# Substitutions in a nanobody against a bacterial DUF2190 family protein

Target, a bacterial DUF2190 family protein: MAGDGQQFQASANINVSVFVKISGDNTVETAAADDGAIGIMHESAWDTPIPNANDTIAVPAGQSKRVYQATESCEVIVGAGGLAADDAVKPDANGHGVACVQGEVFSAICTQGAPVGGRAKVLVSAGTMA

Starting nanobody, numbered sequentially along the chain: EVQLVESGGGVVQPGGSLRLSCAASGSTGSFIIMAWYRQAPGKQRELVALIFSSGKIYSADSVKGRFTISRVNAKDTVYLQMNSLRPEDTALYYCYMLLRYYDDDFHYWGQGTLVTVSS

Folding the sequences together gives this model.
Amino acid sequence: MAGDGQQFQASANINVSVFVKISGDNTVETAAADDGAIGIMHESAWDTPIPNANDTIAVPAGQSKRVYQATESCEVIVGAGGLAADDAVKPDANGHGVACVQGEVFSAICTQGAPVGGRAKVLVSAGTMA
Amino acid sequence: EVQLVESGGGVVQPGGSLRLSCAASGSTGSFIIMAWYRQAPGKQRELVALIFSSGKIYSADSVKGRFTISRVNAKDTVYLQMNSLRPEDTALYYCYMLLRYYDDDFHYWGQGTLVTVSS
């Protein structure tokens, strides 16, 4: 969906609906486990989607794409353990969303859960899990 | 349609307290989240505190231990108790509601209430 959100250049291929972090001036890469992310990559594929949607590239290296940032709602691919509504969410090693435990930094709040490999709805928000 | 009206902003000295209120009216029965956001000049809008319809609460690190979001009974009103205020808390504070209707998310914002913390 086109919007007035900020576009970021990809420093490497980035899949749809994963957490991203700053990797340079106006440049992002897929967030790694426990990273504080700036947002979530847009859900639209760069090219024709492959049947395995979780491996679909949103933006190839060197190109730019919209990133959902704070105050925006979007979907995130769900990692191990699944996500439930009300969960504070952090990236795993693949930039997928997993639930935080007490004391961890979150980068999104889950508003509608999904099982592992599914797509959860989240509000992009940063904080620390109490 | 939902309308959000904030009140309680003002000028306060460092170390002081304020209580912000946000009254919601309209079709609010299926809201998911109510929250307070703030925006200082030249900065991006940031989450201050958020409460789910379930009562679960999250808040930003910068206000942890100083600000408390609350909702009284089944009222369509949320509060932000702001204690130990600092000059960096100066901002326009917005009430926010996320409402889900069928498969669509609706985002509602108040007009904002100004908090100024200065000597």

All structures and binding effects described here are computed, and none has been measured.

## Step 1: D105N

With D105N in CDR3, the nanobody scores far below the starting design, which remains the parent sequence for the next substitution. Binder D105 only grazes target S73, yet the asparagine variant has no reliable modelled binding mode. Asparagine keeps the size of aspartate but removes its charge, so the carboxylate may matter more than this faint contact suggests.

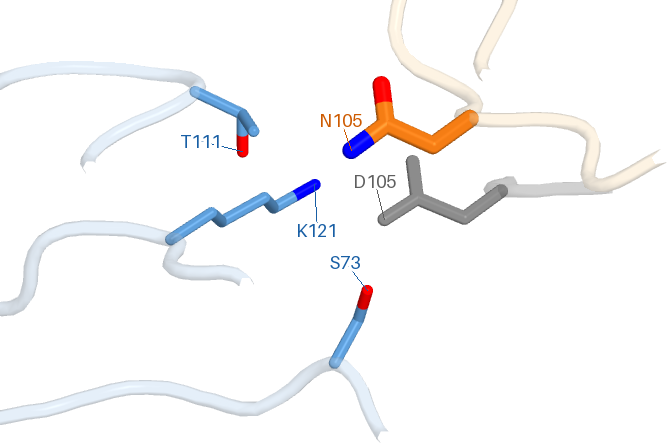
D105N is shown with target S73, T111 and K121, with the old side chain in gray, the new one in orange and target residues in blue. Throughout, dashed lines are the polar contacts of just the one model drawn; the text follows the consensus of the predictions, so the two can differ.

## Step 2: R100E

The CDR3 substitution R100E is expected to reduce affinity sharply and is dropped. Binder R100 hydrogen-bonds to both the backbone and the side chain of target T111, while lying near the like-charged target K121. Glutamate might seem a better neighbor for that lysine, but the model cannot place the variant with confidence. Arginine's reach and hydrogen-bond donors probably outweigh any repulsion.

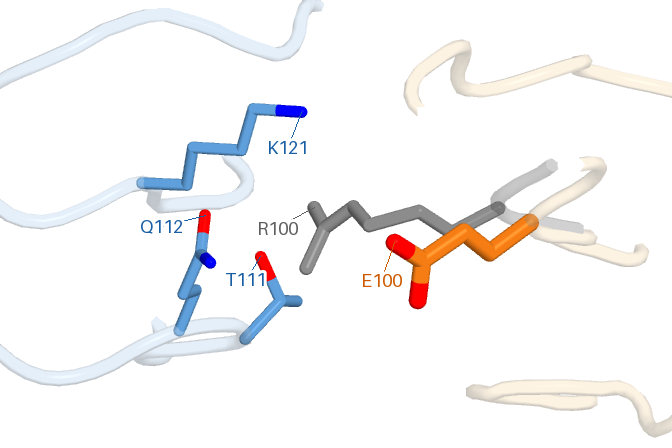
R100E is shown with target T111, Q112 and K121.

## Step 3: F52H

F52H, in CDR2, outperforms the parent sequence in silico and is carried forward. Binder F52 rests against target D86 and I109, whereas histidine keeps only the D86 contact. Elsewhere, binder framework residue Y37 gains a hydrogen bond to target S125. A smaller side chain may let the nanobody settle differently, although the local contacts alone do not explain the gain.

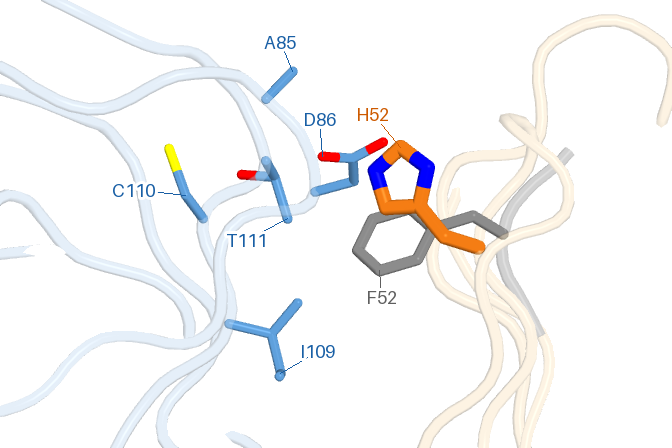
F52H is shown with target A85, D86, I109, C110 and T111.

## Step 4: D105S

D105S makes the nanobody much less likely to bind, by the model, and is not kept. In the parent sequence, which now carries H52, binder D105 lies against target S73 and hydrogen-bonds to it. The serine variant finds no dependable position on the target. Serine can form hydrogen bonds, but it is shorter and uncharged, which again points to a need for the carboxylate.

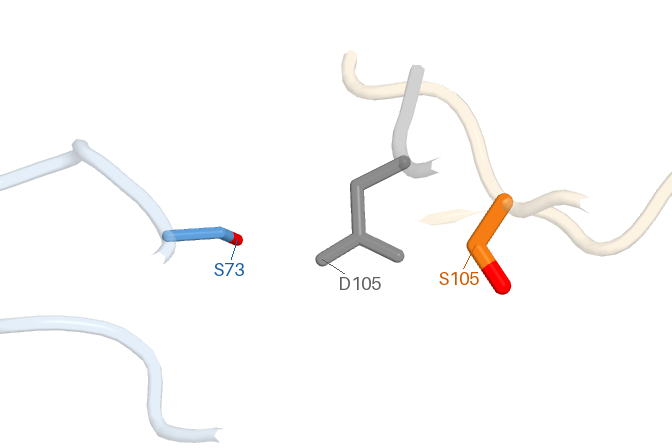
D105S, overlaid on the parent's pose, is shown with target S73.

## Step 5: L50K, R100P and D103N

When L50K in CDR2 is combined with R100P and D103N in CDR3, the modelled interaction gets far weaker, and all three are discarded. In the parent sequence, binder L50 brushes target I109 and L123, R100 hydrogen-bonds to target T111, and the backbone of D103 bonds to target K121. No trustworthy complex emerges for the variant.

Lysine brings a charge toward hydrophobic residues, and proline removes arginine's donors while constraining the loop. Either could be harmful, but the loss cannot be assigned to any one substitution.

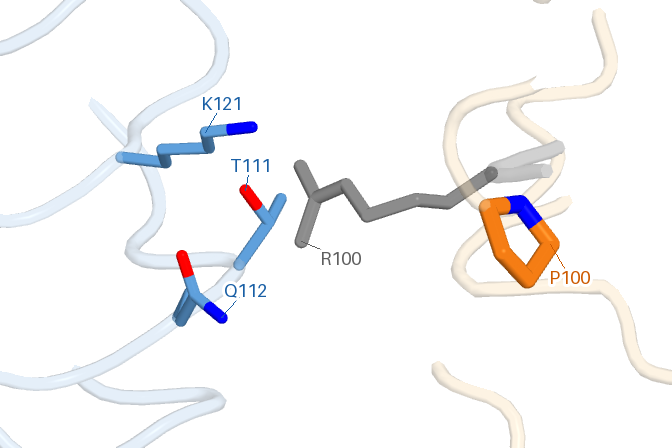
R100P, overlaid on the parent's pose, is shown with target T111, Q112 and K121.

## Step 6: D105R

The D105R variant scores far below the parent sequence and is set aside. Binder D105 hydrogen-bonds to target S73, but with arginine there the binding mode becomes uncertain. Arginine is both longer and opposite in charge. What it shares with asparagine and serine is the absence of a negative charge, the simplest explanation for all three results.

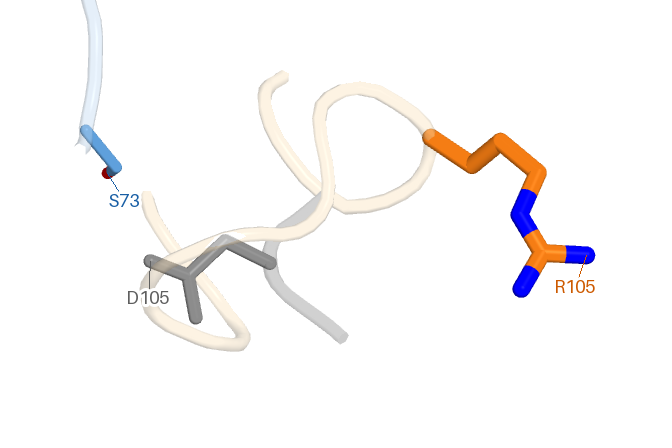
D105R, overlaid on the parent's pose, is shown with target S73.

## Step 7: Y58I

Y58I in CDR2 is expected to reduce affinity greatly, so the tyrosine stays. Binder Y58 hydrogen-bonds to the backbone of target D86 and A88 and nestles against target A88, F106, I109 and M129. The isoleucine variant cannot be docked convincingly. Although hydrophobic, isoleucine has neither the flat ring nor the hydroxyl, and both probably help anchor this loop.

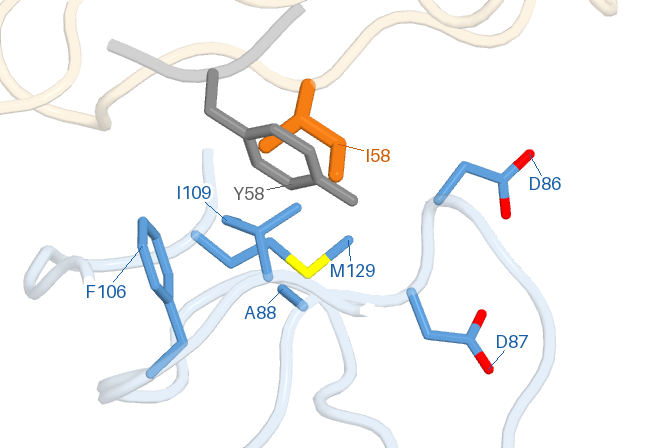
Y58I is shown with target D86, D87, A88, F106, I109 and M129.

## Step 8: Y58L

Y58L underperforms in silico by a wide margin and is rejected. The parent's tyrosine joins nonpolar packing around target F106 and I109 with backbone hydrogen bonds, while leucine leaves the complex poorly defined. Because leucine branches farther from the backbone than isoleucine and fares similarly, the problem is unlikely to be branching alone. Aliphatic bulk appears insufficient here.

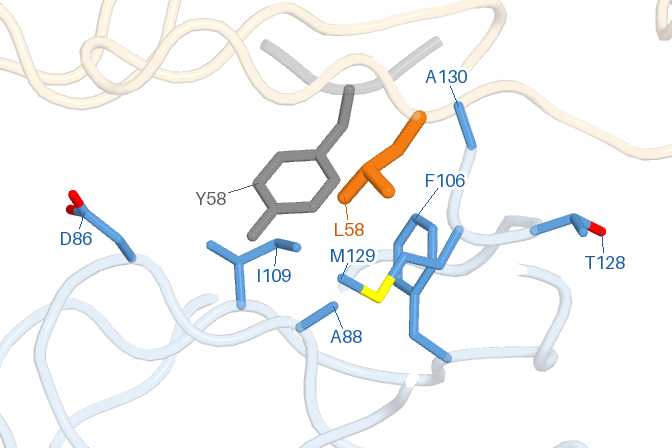
Y58L is shown with target D86, A88, F106, I109, T128, M129 and A130.

## Step 9: I32Y

With I32Y in CDR1, the nanobody is far less likely to bind, by the model, and the parent sequence is retained. Binder I32 sits against target T111, the residue that binder R100 also engages. The tyrosine variant has no clear placement. Its larger ring may crowd this part of the interface, though no reliable structure is available to show a clash.

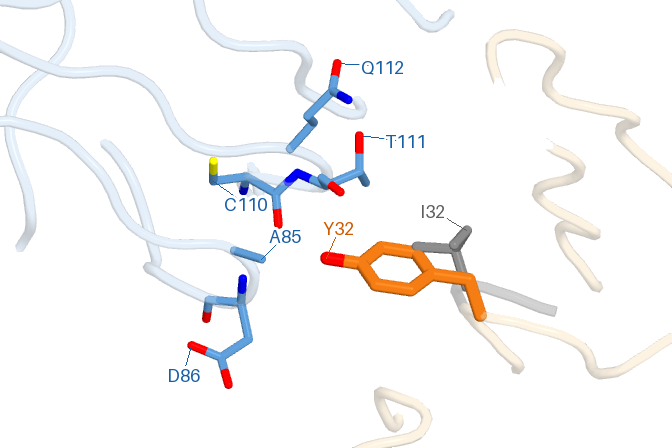
I32Y, overlaid on the parent's pose, is shown with target A85, D86, C110, T111 and Q112.

## Step 10: L98F

The modelled interaction gets much weaker with L98F in CDR3, and the substitution is not adopted. Binder L98 makes only glancing contact with target S73 and T111, which might suggest room for a larger residue. With phenylalanine, however, the model settles on no credible arrangement. A rigid ring may fit the space poorly or disturb the shape of CDR3.

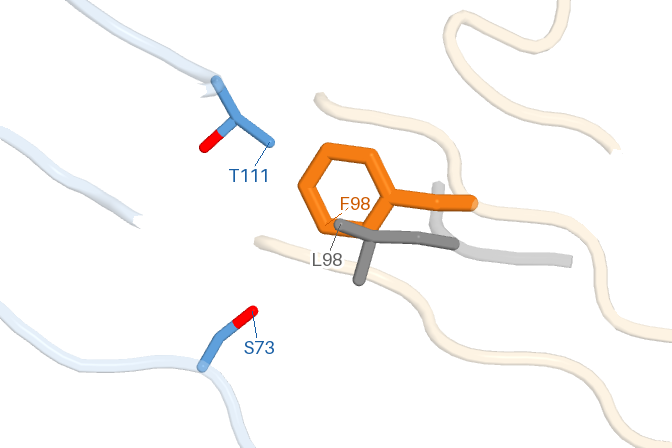
L98F is shown with target S73 and T111.

## Step 11: H52L

H52L is expected to enhance affinity, and the variant becomes the parent sequence. Binder residue 52 leans on target D86 both as histidine and as leucine, while binder K56 loses its packing against that aspartate. These contacts do not account for the improvement. Both replacements are smaller than the original phenylalanine, so the site may prefer moderate size, with leucine perhaps suiting the nearby target I109.

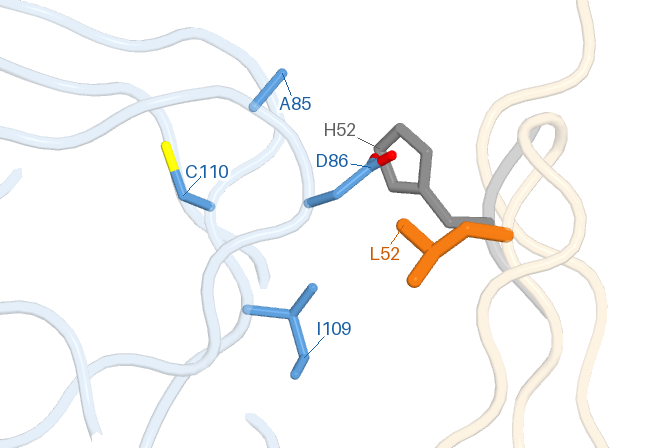
H52L is shown with target A85, D86, I109 and C110.

## Step 12: Y58F

The Y58F variant scores below the parent sequence and is not carried forward. Phenylalanine preserves packing against target A88, F106 and I109, but loses the hydrogen bonds to the D86 and A88 backbone and the contact with M129. Binder K56 gains a hydrogen bond to the target D86 backbone, and binder Y37 loses its bond to target S125.

The decline is milder than those seen earlier with isoleucine and leucine. This suggests that the ring is enough to hold the binding mode, while the hydroxyl adds to the predicted binding strength.

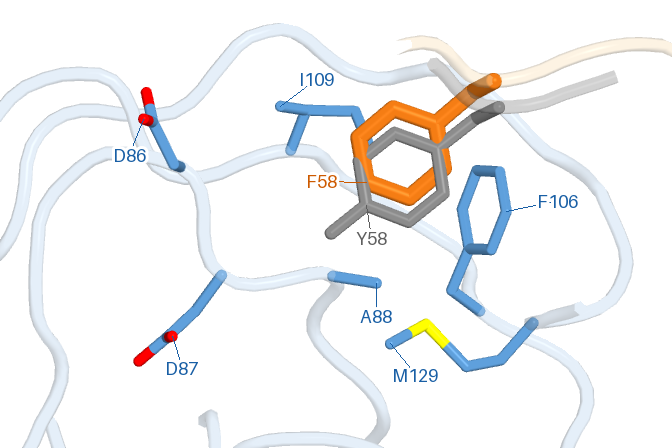
Y58F is shown with target D86, D87, A88, F106, I109 and M129.

## Step 13: G29F, I33V and Y58F

Together, G29F and I33V in CDR1 and Y58F in CDR2 underperform in silico, leaving the parent sequence unchanged. Binder residue 29 makes no stable target contact before or after, and V33 touches target L123 as I33 does. F58 again loses the backbone hydrogen bonds and the target M129 contact, with the same changes at binder K56 and Y37.

Binder D103 gains a salt bridge to target K121, but this does not offset the losses. Since Y58F alone is unfavorable, it could explain the result, and the separate effects of the CDR1 substitutions remain unknown.

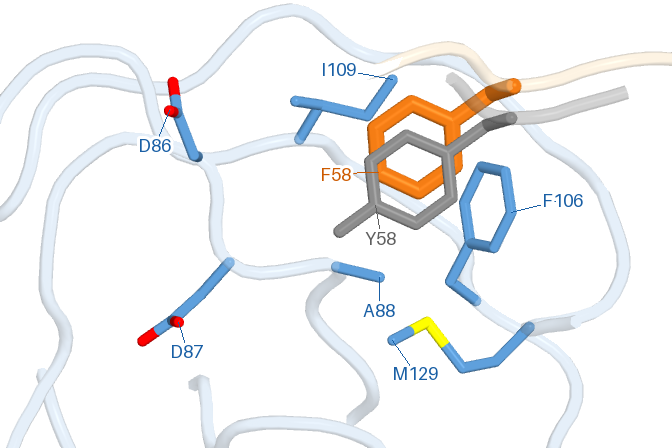
Y58F is shown with target D86, D87, A88, F106, I109 and M129.

## Step 14: D105N

Introduced into the parent sequence carrying L52, D105N is expected to reduce affinity severely and is discarded. Binder D105 here touches and hydrogen-bonds to target S73, while the asparagine variant again lacks a well-defined complex. The same result in two backgrounds supports a role for the charge, although no salt bridge from D105 is seen to explain it.

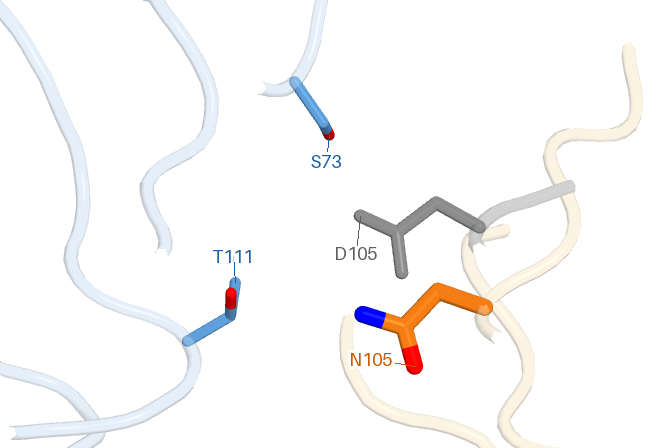
D105N is shown with target S73 and T111.

## Step 15: D103G, D104N and H107R

With D103G, D104N and H107R, all in CDR3, the modelled interaction gets stronger, and the three are kept. Binder G103 retains the backbone hydrogen bond to target K121, which needs no side chain. Binder residue 104 has no lasting target contact in either form. Binder H107 hydrogen-bonds to the backbone of target T71 and lies against E72 and S73. R107 instead forms a salt bridge with target D4, hydrogen-bonds to T71 and stays against E72.

Nearby, binder Y96 gains a hydrogen bond to the target T71 backbone, and binder L98 packs against target S73. Binder Y37 loses its bond to target S125, and binder Y58 and D61 lose packing against target M129 and T128, respectively.

Removing two acidic residues and adding arginine plausibly suits a target surface bearing D4 and E72. None of these substitutions is tested alone, however, so the gain belongs to the set.

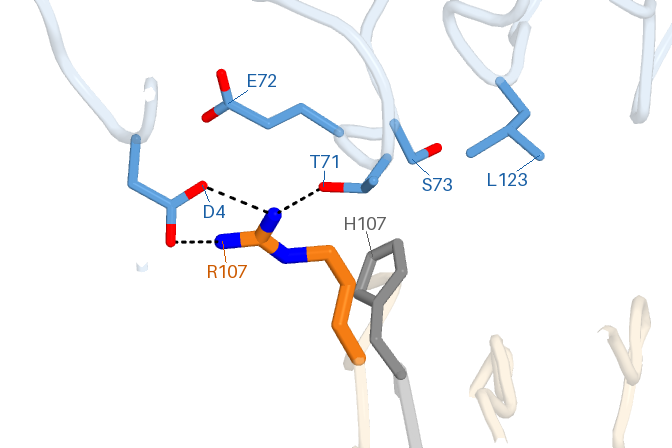
H107R is shown with target D4, T71, E72, S73 and L123.

## The resulting design

The best design overall comes from step 15: EVQLVESGGGVVQPGGSLRLSCAASGSTGSFIIMAWYRQAPGKQRELVALILSSGKIYSADSVKGRFTISRVNAKDTVYLQMNSLRPEDTALYYCYMLLRYYGNDFRYWGQGTLVTVSS

It differs from the start by F52L, D103G, D104N and H107R, scores far above it, and has a confidently predicted interface.

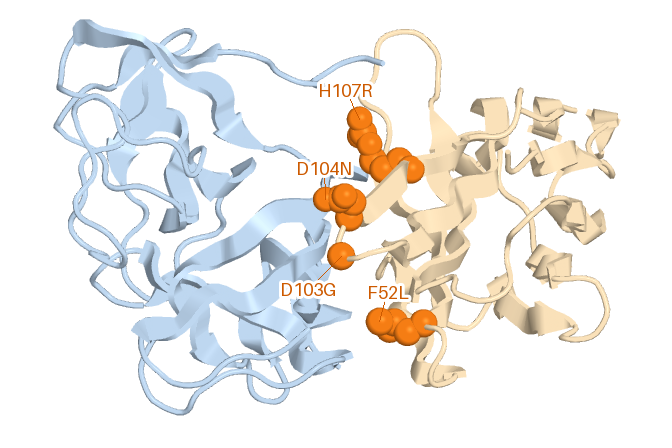
The whole final complex is shown with the target in pale blue, the binder in pale orange and the side chains that differ from the start as orange spheres.

## What the predictions favor against this target

In CDR2, the predictions favor tyrosine at binder position 58, with its ring against target A88, F106 and I109 and its hydroxyl bonded to the D86 and A88 backbone. Leucine is the best residue tried at binder position 52, where it contacts target D86 and I109 in the final model. Binder S54 and D61 supply hydrogen bonds to target D86 and T128, though neither is varied here.

In CDR3, they favor arginine at binder position 100 for hydrogen bonding to target T111, and aspartate at 105 beside target S73. Binder R107, reaching target D4 and T71, is favored in combination with G103 and N104, so acidic residues are not equally important along this loop.

The substitutions to avoid, by the model, are those that remove the charge at binder position 105, reverse it at 100, take the ring or hydroxyl from 58, or put bulky aromatics in place of I32 and L98.